# Reading an Antibody Interface on NifB

At the heart of this site sits an aspartate, an acidic residue on the edge of a strand, within reach of both chains of an antibody. The target is the bacterial nitrogenase molybdenum-iron cofactor biosynthesis protein NifB, which helps build the metal cluster of nitrogenase. Every structure and every outcome below was computed; nothing was measured in an assay.

Target sequence: MLIAVTSRDGREINQHFGHAERFLIYEVDGGDARLVDERKIERYCTGESDHSQRAHILSSIAGALVGCRALVCAQIGPGPLMELERLGLEAFTADGPIKATLVELAKVL

Starting design, an antibody Fv with heavy and light chains: VH: EVQLQQSGPELVKPGASVKMSCKASGYTKTLYHFNWVKQSHGKSLEWIGRIFPGIKYKFYNQKFKGKATLTVDKSSRTAHMELRSLTSADSALYFCVRSTLRIKSAMEYWGQGTTVTVSS VL: DILLTQSPAILSVSPGERVSFSCRASQSDDDDVHWYQQRTNGSPRLVIKYTSILQSGIPSRFSGSGSGTDFTLSINSVESEDIADYYCQQGYDRPLTFGGGTKLEIK

Backbone model:
Amino acid sequence: MLIAVTSRDGREINQHFGHAERFLIYEVDGGDARLVDERKIERYCTGESDHSQRAHILSSIAGALVGCRALVCAQIGPGPLMELERLGLEAFTADGPIKATLVELAKVL
Amino acid sequence: EVQLQQSGPELVKPGASVKMSCKASGYTKTLYHFNWVKQSHGKSLEWIGRIFPGIKYKFYNQKFKGKATLTVDKSSRTAHMELRSLTSADSALYFCVRSTLRIKSAMEYWGQGTTVTVSS
Amino acid sequence: DILLTQSPAILSVSPGERVSFSCRASQSDDDDVHWYQQRTNGSPRLVIKYTSILQSGIPSRFSGSGSGTDFTLSINSVESEDIADYYCQQGYDRPLTFGGGTKLEIK
Repeated sequence: MLIAVTSRDGREINQHFGHAERFLIYEVDGGDARLVDERKIERYCTGESDHSQRAHILSSIAGALVGCRALVCAQIGPGPLMELERLGLEAFTADGPIKATLVELAKVL
Repeated sequence: EVQLQQSGPELVKPGASVKMSCKASGYTKTLYHFNWVKQSHGKSLEWIGRIFPGIKYKFYNQKFKGKATLTVDKSSRTAHMELRSLTSADSALYFCVRSTLRIKSAMEYWGQGTTVTVSS
Repeated sequence: DILLTQSPAILSVSPGERVSFSCRASQSDDDDVHWYQQRTNGSPRLVIKYTSILQSGIPSRFSGSGSGTDFTLSINSVESEDIADYYCQQGYDRPLTFGGGTKLEIK
């Protein structure tokens, strides 16, 4: 299965969704997680941004998550969360090492 | 339904350590953190940190690094917090709190609290 | 660290009145704000999550709103069982932080 992650360093889950400019795409299978793709995205602005601008950016971001079973980030606000869940994508918050965390997460997905 | 049962009150001397426990019942298949929260005199609440049992990863509020140590026994679904080098400032009510890794799950399930009293 | 400031420290109202609790964040927190009720000698109980989502089992007289740095918990017709301390909490950045609380008193 494919799981998308936001990360500043490619090692730990440490990046808020709204600050991400890429998704790291991991293939998680048989107790292993390996990086298989990096998909560039337009950064989602938070706070005082226009709702129509956010919706357009979020639609583009959803396209970058095609084929993913889940998204894992340090945090995500309620607006983007609702939109991704409406499109059938599950979102998770975590701390710490990417690969070990994704192996555990895949056991309940 | 998840329930968190914490260990009983502790009366301890300055300079000692205390270790308290939090046992989760009503297990679900979801992944979760055990969080710990201190409630001081004047009712202020402070997040101490959390532990993810799946990989035993600990994240501490920097204020509590060196003071608190978080551990977990996954097989018994019991989390522990040890407080070291106790002073009167550590006298407080300590909650364990469960939150799931699935977003939209704030700190939903709170234990009853463990009172720590540091006597002079 | 994100500082949450709750005001006033004490709200005193009559049964059936509407009451609002204020929470201000020191910086924008992407509406990742949650509200807890703590009755005397009790544990905190989640009431509102993510600014406006009512927690299961909480009466519909409770509601939440806000954005940016300003957040509000409201009870539209206060009942005696609502006597408690109320705390806001942000989940946007670690460490997670709480407001100082507002005590609700009922005359």

Residues are numbered sequentially along each chain. The central aspartate is target Asp95. In the starting model it formed salt bridges with heavy Arg50 and light Arg94, while heavy Tyr57 and Phe59 lay against it. Heavy CDR3 ran beside the target strand Ala91 to Thr93, with Arg102 paired to Glu90 and Lys104 to Glu85. Heavy Leu31 covered Leu105 and Val108. The light chain sat over the stretch from Gln75 to Pro78.

## 1. Heavy Phe52Ile + heavy Tyr57Phe + light Asp30Leu

This candidate combined three mutations, and it was much less likely to bind, by the model. In the starting design, heavy Phe52 rested on target Glu104, heavy Tyr57 covered Asp95, Gly96 and Pro97, and the light Asp30 side chain hydrogen-bonded to the backbone of Gly77. The variant's predicted placement was too uncertain to show what replaced them. Leucine cannot make aspartate's hydrogen bond, which may have contributed, but the three changes cannot be separated here. The starting design remained the working design.

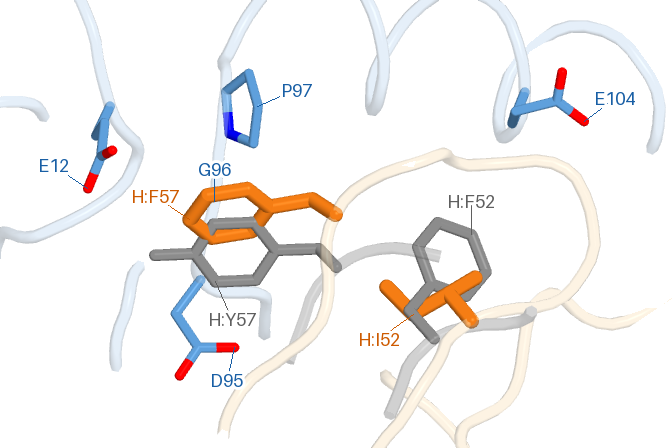
Heavy Phe52Ile and Tyr57Phe near target Asp95, Gly96, Pro97 and Glu104, with old side chains gray, new ones orange and target residues blue. The close-ups each come from a single predicted structure, whose polar contacts are dashed; the text counts only contacts that most of the models share.

## 2. Light Asp29Val

With light Asp29Val alone, the candidate was expected to be a far weaker binder. Asp29, in CDR1, had no lasting contact with the target, and the variant's pose was not reliable enough to supply a new one. The mutation swapped a charged side chain for a greasy one, but the contacts do not explain so large a drop. The working design was unchanged.

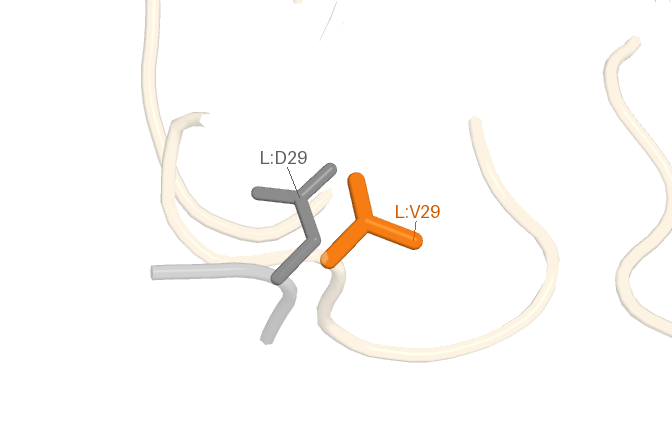
Light Asp29Val in CDR1, with no target residue close enough to be drawn.

## 3. Heavy His33Phe

Heavy His33Phe came out far behind in the prediction. His33, in CDR1, only grazed target Thr93 and Asp95. Phenylalanine is larger and cannot hydrogen-bond through its side chain, yet the original contacts were too slight to account for the result, and the new placement was unclear. The starting design was kept.

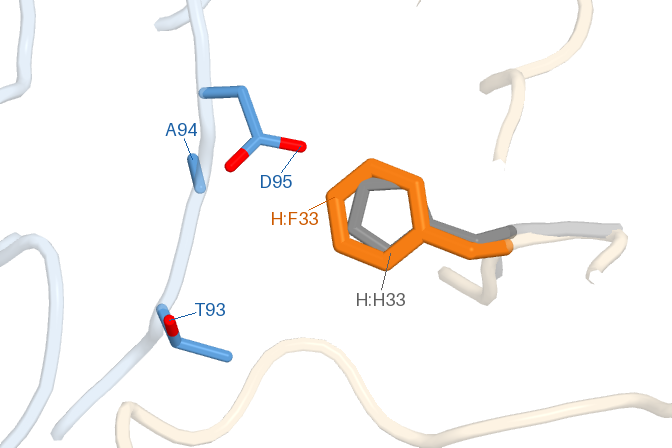
Heavy His33Phe, laid onto the earlier design's pose, near target Thr93, Ala94 and Asp95.

## 4. Heavy Tyr57Phe

Here heavy Tyr57Phe was tried by itself, and it was expected to hurt binding badly. Tyr57, in CDR2, lay across target Asp95, Gly96 and Pro97. Phenylalanine keeps the aromatic ring and loses only the hydroxyl, so the polar end of tyrosine probably matters beside this acidic turn, although no hydrogen bond from it was identified. With no dependable pose for the variant, that remains an inference. The working design stood.

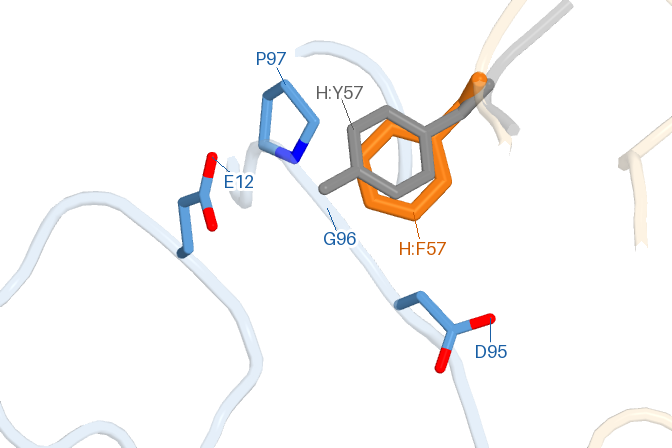
Heavy Tyr57Phe, laid onto the earlier design's pose, near target Asp95, Gly96 and Pro97.

## 5. Heavy Ile103Ala

Heavy Ile103Ala was more likely to bind, by the model, and became the new working design. Ile103, near the middle of CDR3, had touched target Ile76, Leu81, Ala91, Phe92 and Thr93. Alanine kept only Leu81 and Ala91, together with the backbone-to-backbone hydrogen bond to Ala91. Fewer contacts accompanied a better prediction, perhaps because the smaller side chain eased crowding against the strand.

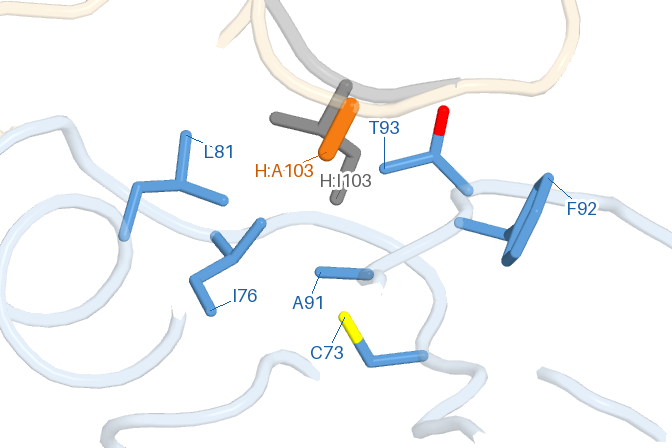
Heavy Ile103Ala beside target Ile76, Leu81, Ala91, Phe92 and Thr93.

## 6. Heavy Tyr57Ile

Made on the Ala103 background, heavy Tyr57Ile was expected to be a much weaker binder. Isoleucine still touched target Asp95 and Pro97 but lost Gly96, while the neighboring heavy Ile55 gained a contact with Thr101. Isoleucine has neither the ring nor the hydroxyl of tyrosine. Together with the phenylalanine result, this suggests that greasy contact alone does not suffice here. The Ala103 design was retained.

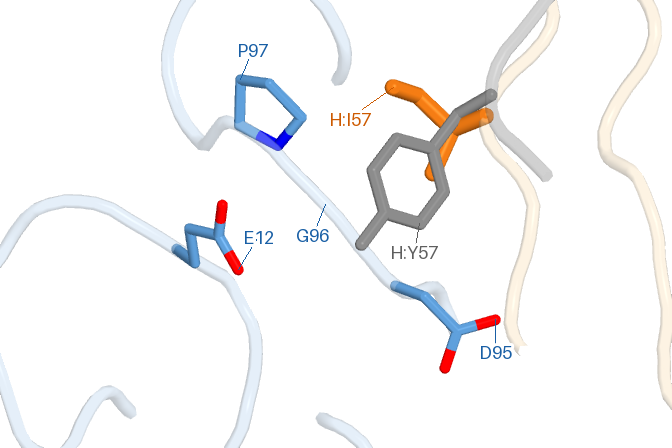
Heavy Tyr57Ile near target Asp95, Gly96 and Pro97.

## 7. Light Tyr50Ser

Light Tyr50Ser came out level with the working design in the prediction, and was not carried forward. Tyr50, in CDR2, had rested on target Pro78; serine reached nothing steadily. Light Asp32 moved onto Pro78, and the backbone of light Tyr92 hydrogen-bonded to Gln75. Against that, heavy Lys104 lost its salt bridge with Glu85, light Asp30 its hydrogen bond to the Gly77 backbone, and light Asp31 its contact with Pro78. Gains and losses may roughly have balanced.

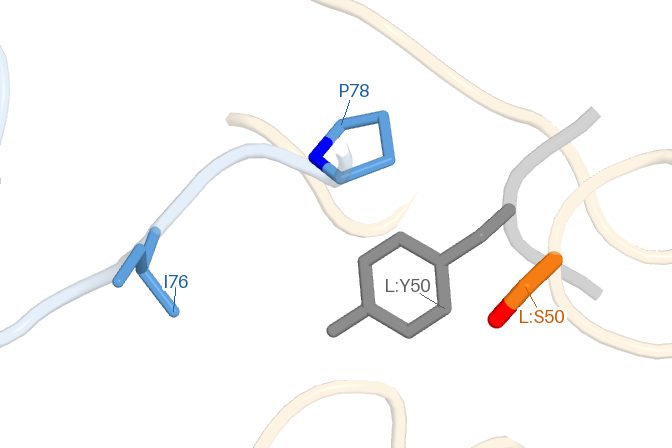
Light Tyr50Ser near target Ile76 and Pro78.

## 8. Heavy Lys29Phe + heavy Tyr57Arg + heavy Leu101Tyr

This heavy-chain trio was far less likely to bind, by the model. Lys29 had merely brushed target Val108, Tyr57 covered Asp95, Gly96 and Pro97, and Leu101 shared a backbone-to-backbone hydrogen bond with Thr93. No trustworthy pose emerged for the new side chains. Arginine could in principle attract Asp95, but it lacks tyrosine's aromatic ring, which may have counted against it. Since the mutations came together, none can be singled out. The working design still carried only Ile103Ala.

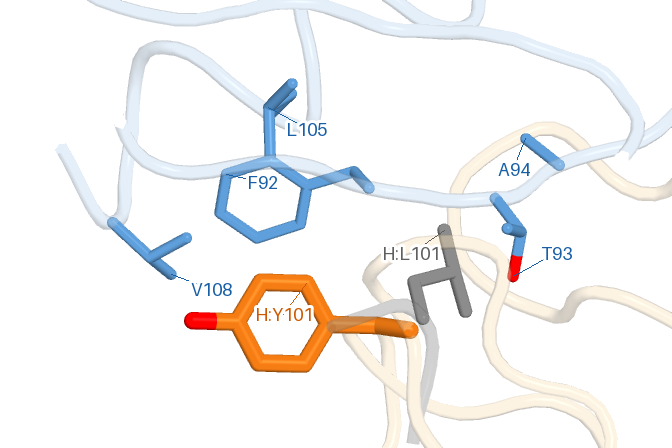
Heavy Leu101Tyr, laid onto the earlier design's pose, near target Phe92, Thr93, Ala94, Leu105 and Val108.

## 9. Heavy His33Asn + heavy Gly54Ala + light Asp32Phe

These three mutations together were expected to help, and the candidate became the working design. Heavy His33 had grazed target Thr93, Ala94 and Asp95; asparagine made no steady contact. Heavy Ala54 now rested on Glu104, which Gly54 had only skimmed. The largest local change was in light CDR1: Asp32 had brushed Ile76, whereas Phe32 covered Gln75, Gly77 and Pro78.

Nearby, light Tyr50 gained a hydrogen bond to Gln75 and contact with Leu81, and heavy Ala103 reached Phe92. Contacts from heavy Phe52 and Lys74 to Glu104, the latter a salt bridge, disappeared, as did light Asp31's contact with Pro78. An aromatic ring over this patch plausibly helped, but the trial does not isolate it.

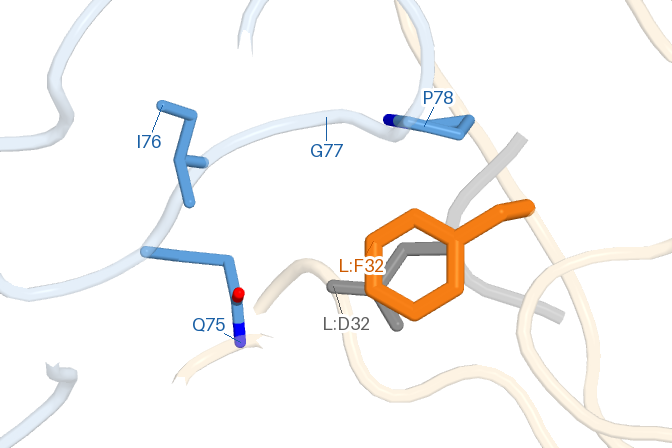
Light Asp32Phe over target Gln75, Ile76, Gly77 and Pro78.

## 10. Heavy Lys104Ser + heavy Ser105Asp + light Ile53Met

The next candidate fell far behind in the prediction. Lys104 had covered target Leu81 and Glu85 and formed a salt bridge with Glu85. Ser104 instead hydrogen-bonded to Thr93 through both backbone and side chain. Asp105 skimmed Ala74 and Gln75, and light Met53 skimmed Pro78; neither original residue had a steady contact.

Heavy Leu101 gained a backbone hydrogen bond to Thr93, and Arg102 paired with Glu85 and hydrogen-bonded to the Ala91 backbone. Ala103, however, lost Leu81, Ala91 and its backbone hydrogen bond. The new polar contacts may not have compensated for that rearrangement. The design from the previous trial was kept.

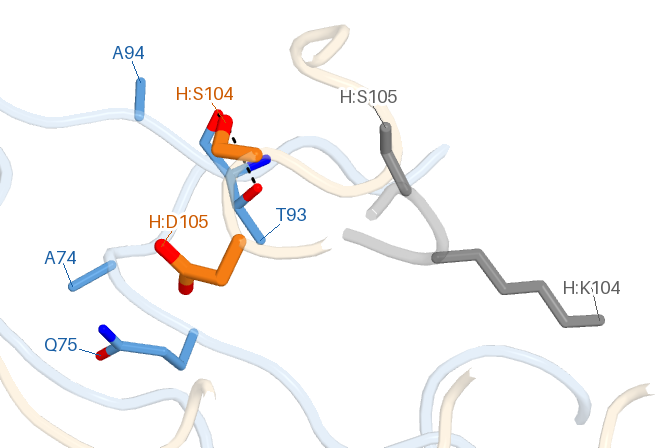
Heavy Lys104Ser and Ser105Asp near target Ala74, Gln75, Thr93 and Ala94, with the old binder laid onto the new pose.

## 11. Heavy Ala54Gly + light Asp93Leu + light Arg94His

This combination was expected to be a much weaker binder. Heavy Ala54 had rested on target Glu104, and light Arg94, in CDR3, paired with Asp95 while its side chain hydrogen-bonded to the Ala74 backbone. Light Asp93 had no steady contact. Histidine is less reliably charged than arginine, so a weakened attraction to Asp95 is a reasonable suspicion, though the pose was unclear and the mutations were not separated. The working design held.

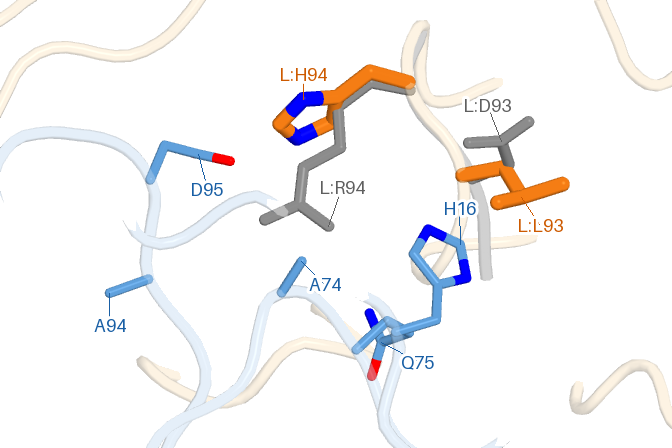
Light Asp93Leu and Arg94His, laid onto the earlier design's pose, near target His16, Ala74, Gln75, Ala94 and Asp95.

## 12. Heavy Asn33Phe

Heavy Asn33Phe made essentially no difference, by the model, and was not adopted. Asn33 had no steady contact, whereas Phe33 lay on target Ala94; meanwhile heavy Ala103 lost Phe92. One contact may have offset the other. Phenylalanine had fared far worse here in the starting design, so tolerance at this position appears to depend on the surrounding residues.

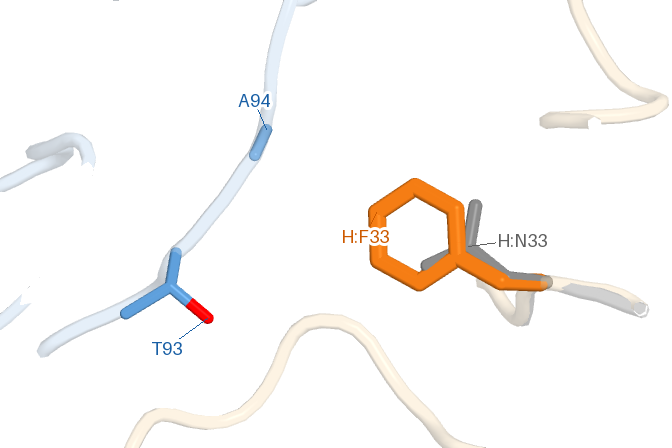
Heavy Asn33Phe near target Thr93 and Ala94.

## 13. Heavy Phe52Arg + heavy Ile55Val + heavy Arg102Ala

With these mutations, the candidate was much less likely to bind, by the model. Phe52 only grazed target Thr101, Ile55 sat on Ala100, and Arg102 both paired with Glu90 and covered Phe92. Alanine cannot supply that positive charge, a plausible contributor to the decline. No secure pose was available, and the three effects remain entangled. The working design did not change.

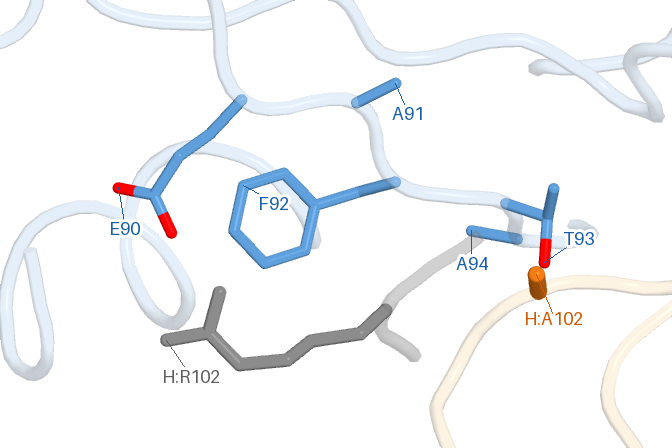
Heavy Arg102Ala, laid onto the earlier design's pose, near target Glu90, Ala91, Phe92, Thr93 and Ala94.

## 14. Heavy Ala54Arg + light Tyr50Arg + light Asp93Glu

This set was expected to hurt binding severely. Light Tyr50 had hydrogen-bonded to target Gln75 and covered Pro78 and Leu81; heavy Ala54 touched Glu104, and light Asp93 touched nothing steadily. Arginine lacks tyrosine's aromatic ring, which may have mattered at position 50. Serine had been tolerated there, but before Tyr50 gained its contacts with Gln75 and Leu81. The new pose was uncertain, and the working design was retained.

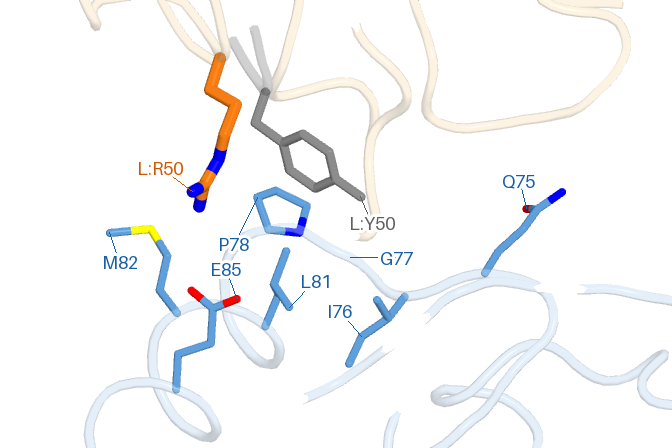
Light Tyr50Arg near target Gln75, Gly77, Pro78, Leu81 and Glu85.

## 15. Heavy Leu31Ala + heavy Leu101Phe + light Asp93Glu

This candidate came out far behind in the prediction. Leu31 had covered target Glu104, Leu105 and Val108, while Leu101 met Thr93 through a backbone-to-backbone hydrogen bond. Light Asp93 again lacked a steady contact. Alanine offers less nonpolar surface than leucine, which may have weakened the cover over the helix, but neither the uncertain pose nor the combined mutations can settle the cause. The working design was left as it was.

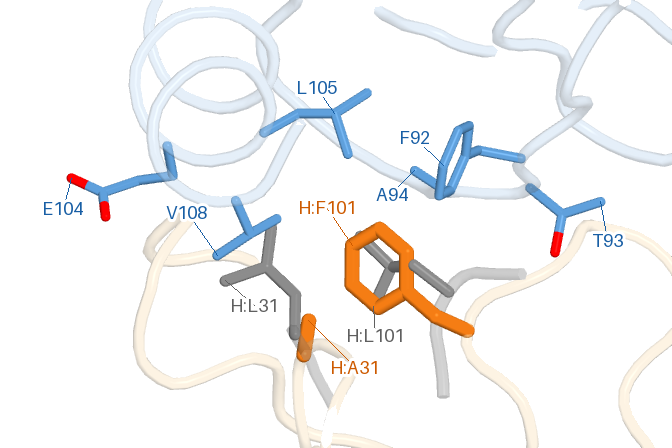
Heavy Leu31Ala and Leu101Phe, laid onto the earlier design's pose, near target Phe92, Thr93, Glu104, Leu105 and Val108.

## The best design and what the target wants

The overall best was the candidate from trial 9, carrying heavy His33Asn, Gly54Ala and Ile103Ala with light Asp32Phe. It was far more likely to bind than the starting design, by the model, and its predicted interface was confident.

Final design: VH: EVQLQQSGPELVKPGASVKMSCKASGYTKTLYNFNWVKQSHGKSLEWIGRIFPAIKYKFYNQKFKGKATLTVDKSSRTAHMELRSLTSADSALYFCVRSTLRAKSAMEYWGQGTTVTVSS VL: DILLTQSPAILSVSPGERVSFSCRASQSDDDFVHWYQQRTNGSPRLVIKYTSILQSGIPSRFSGSGSGTDFTLSINSVESEDIADYYCQQGYDRPLTFGGGTKLEIK

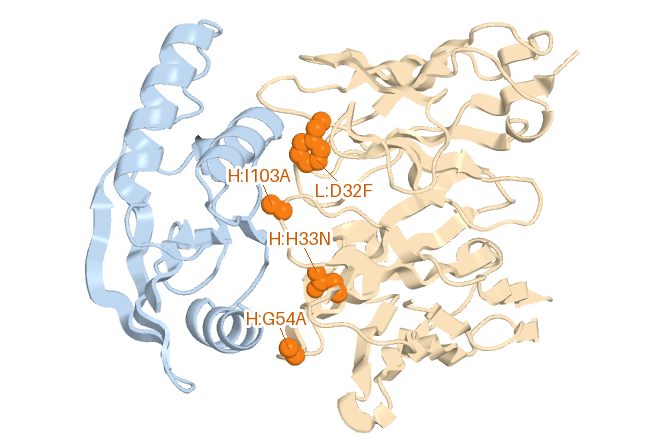
The whole final complex, with target pale blue, binder pale orange and the side chains that differ from the start shown as orange spheres.

The predictions favor a binder that answers the acidic center at target Asp95 with heavy Arg50 and light Arg94, and keeps tyrosine at heavy 57. That tyrosine is the clearest lesson: phenylalanine and isoleucine each fared far worse alone. Arginine also failed to rescue a combination there.

Along the target strand, a small residue at heavy 103 is favored, with alanine preferred to isoleucine. Positive charges at heavy 102 and 104 suit Glu90 and Glu85, though their replacements were tested only in groups. A nonpolar leucine at heavy 31 fits Leu105 and Val108, with the same reservation.

On the light chain, aromatic residues at 32 and 50 suit the surface around Gln75, Pro78 and Leu81. The evidence is indirect: Phe32 arrived with two other mutations, and serine at 50 was neutral in an earlier background. Light Asp29 is best left alone, since valine was strongly disfavored for reasons the contacts do not reveal. Heavy 33 should be judged in context, because phenylalanine there ranged from strongly unfavorable to neutral. Above all, the predictions advise against trading away tyrosine at heavy 57 or filling heavy 103 with a bulkier side chain merely to gain contacts.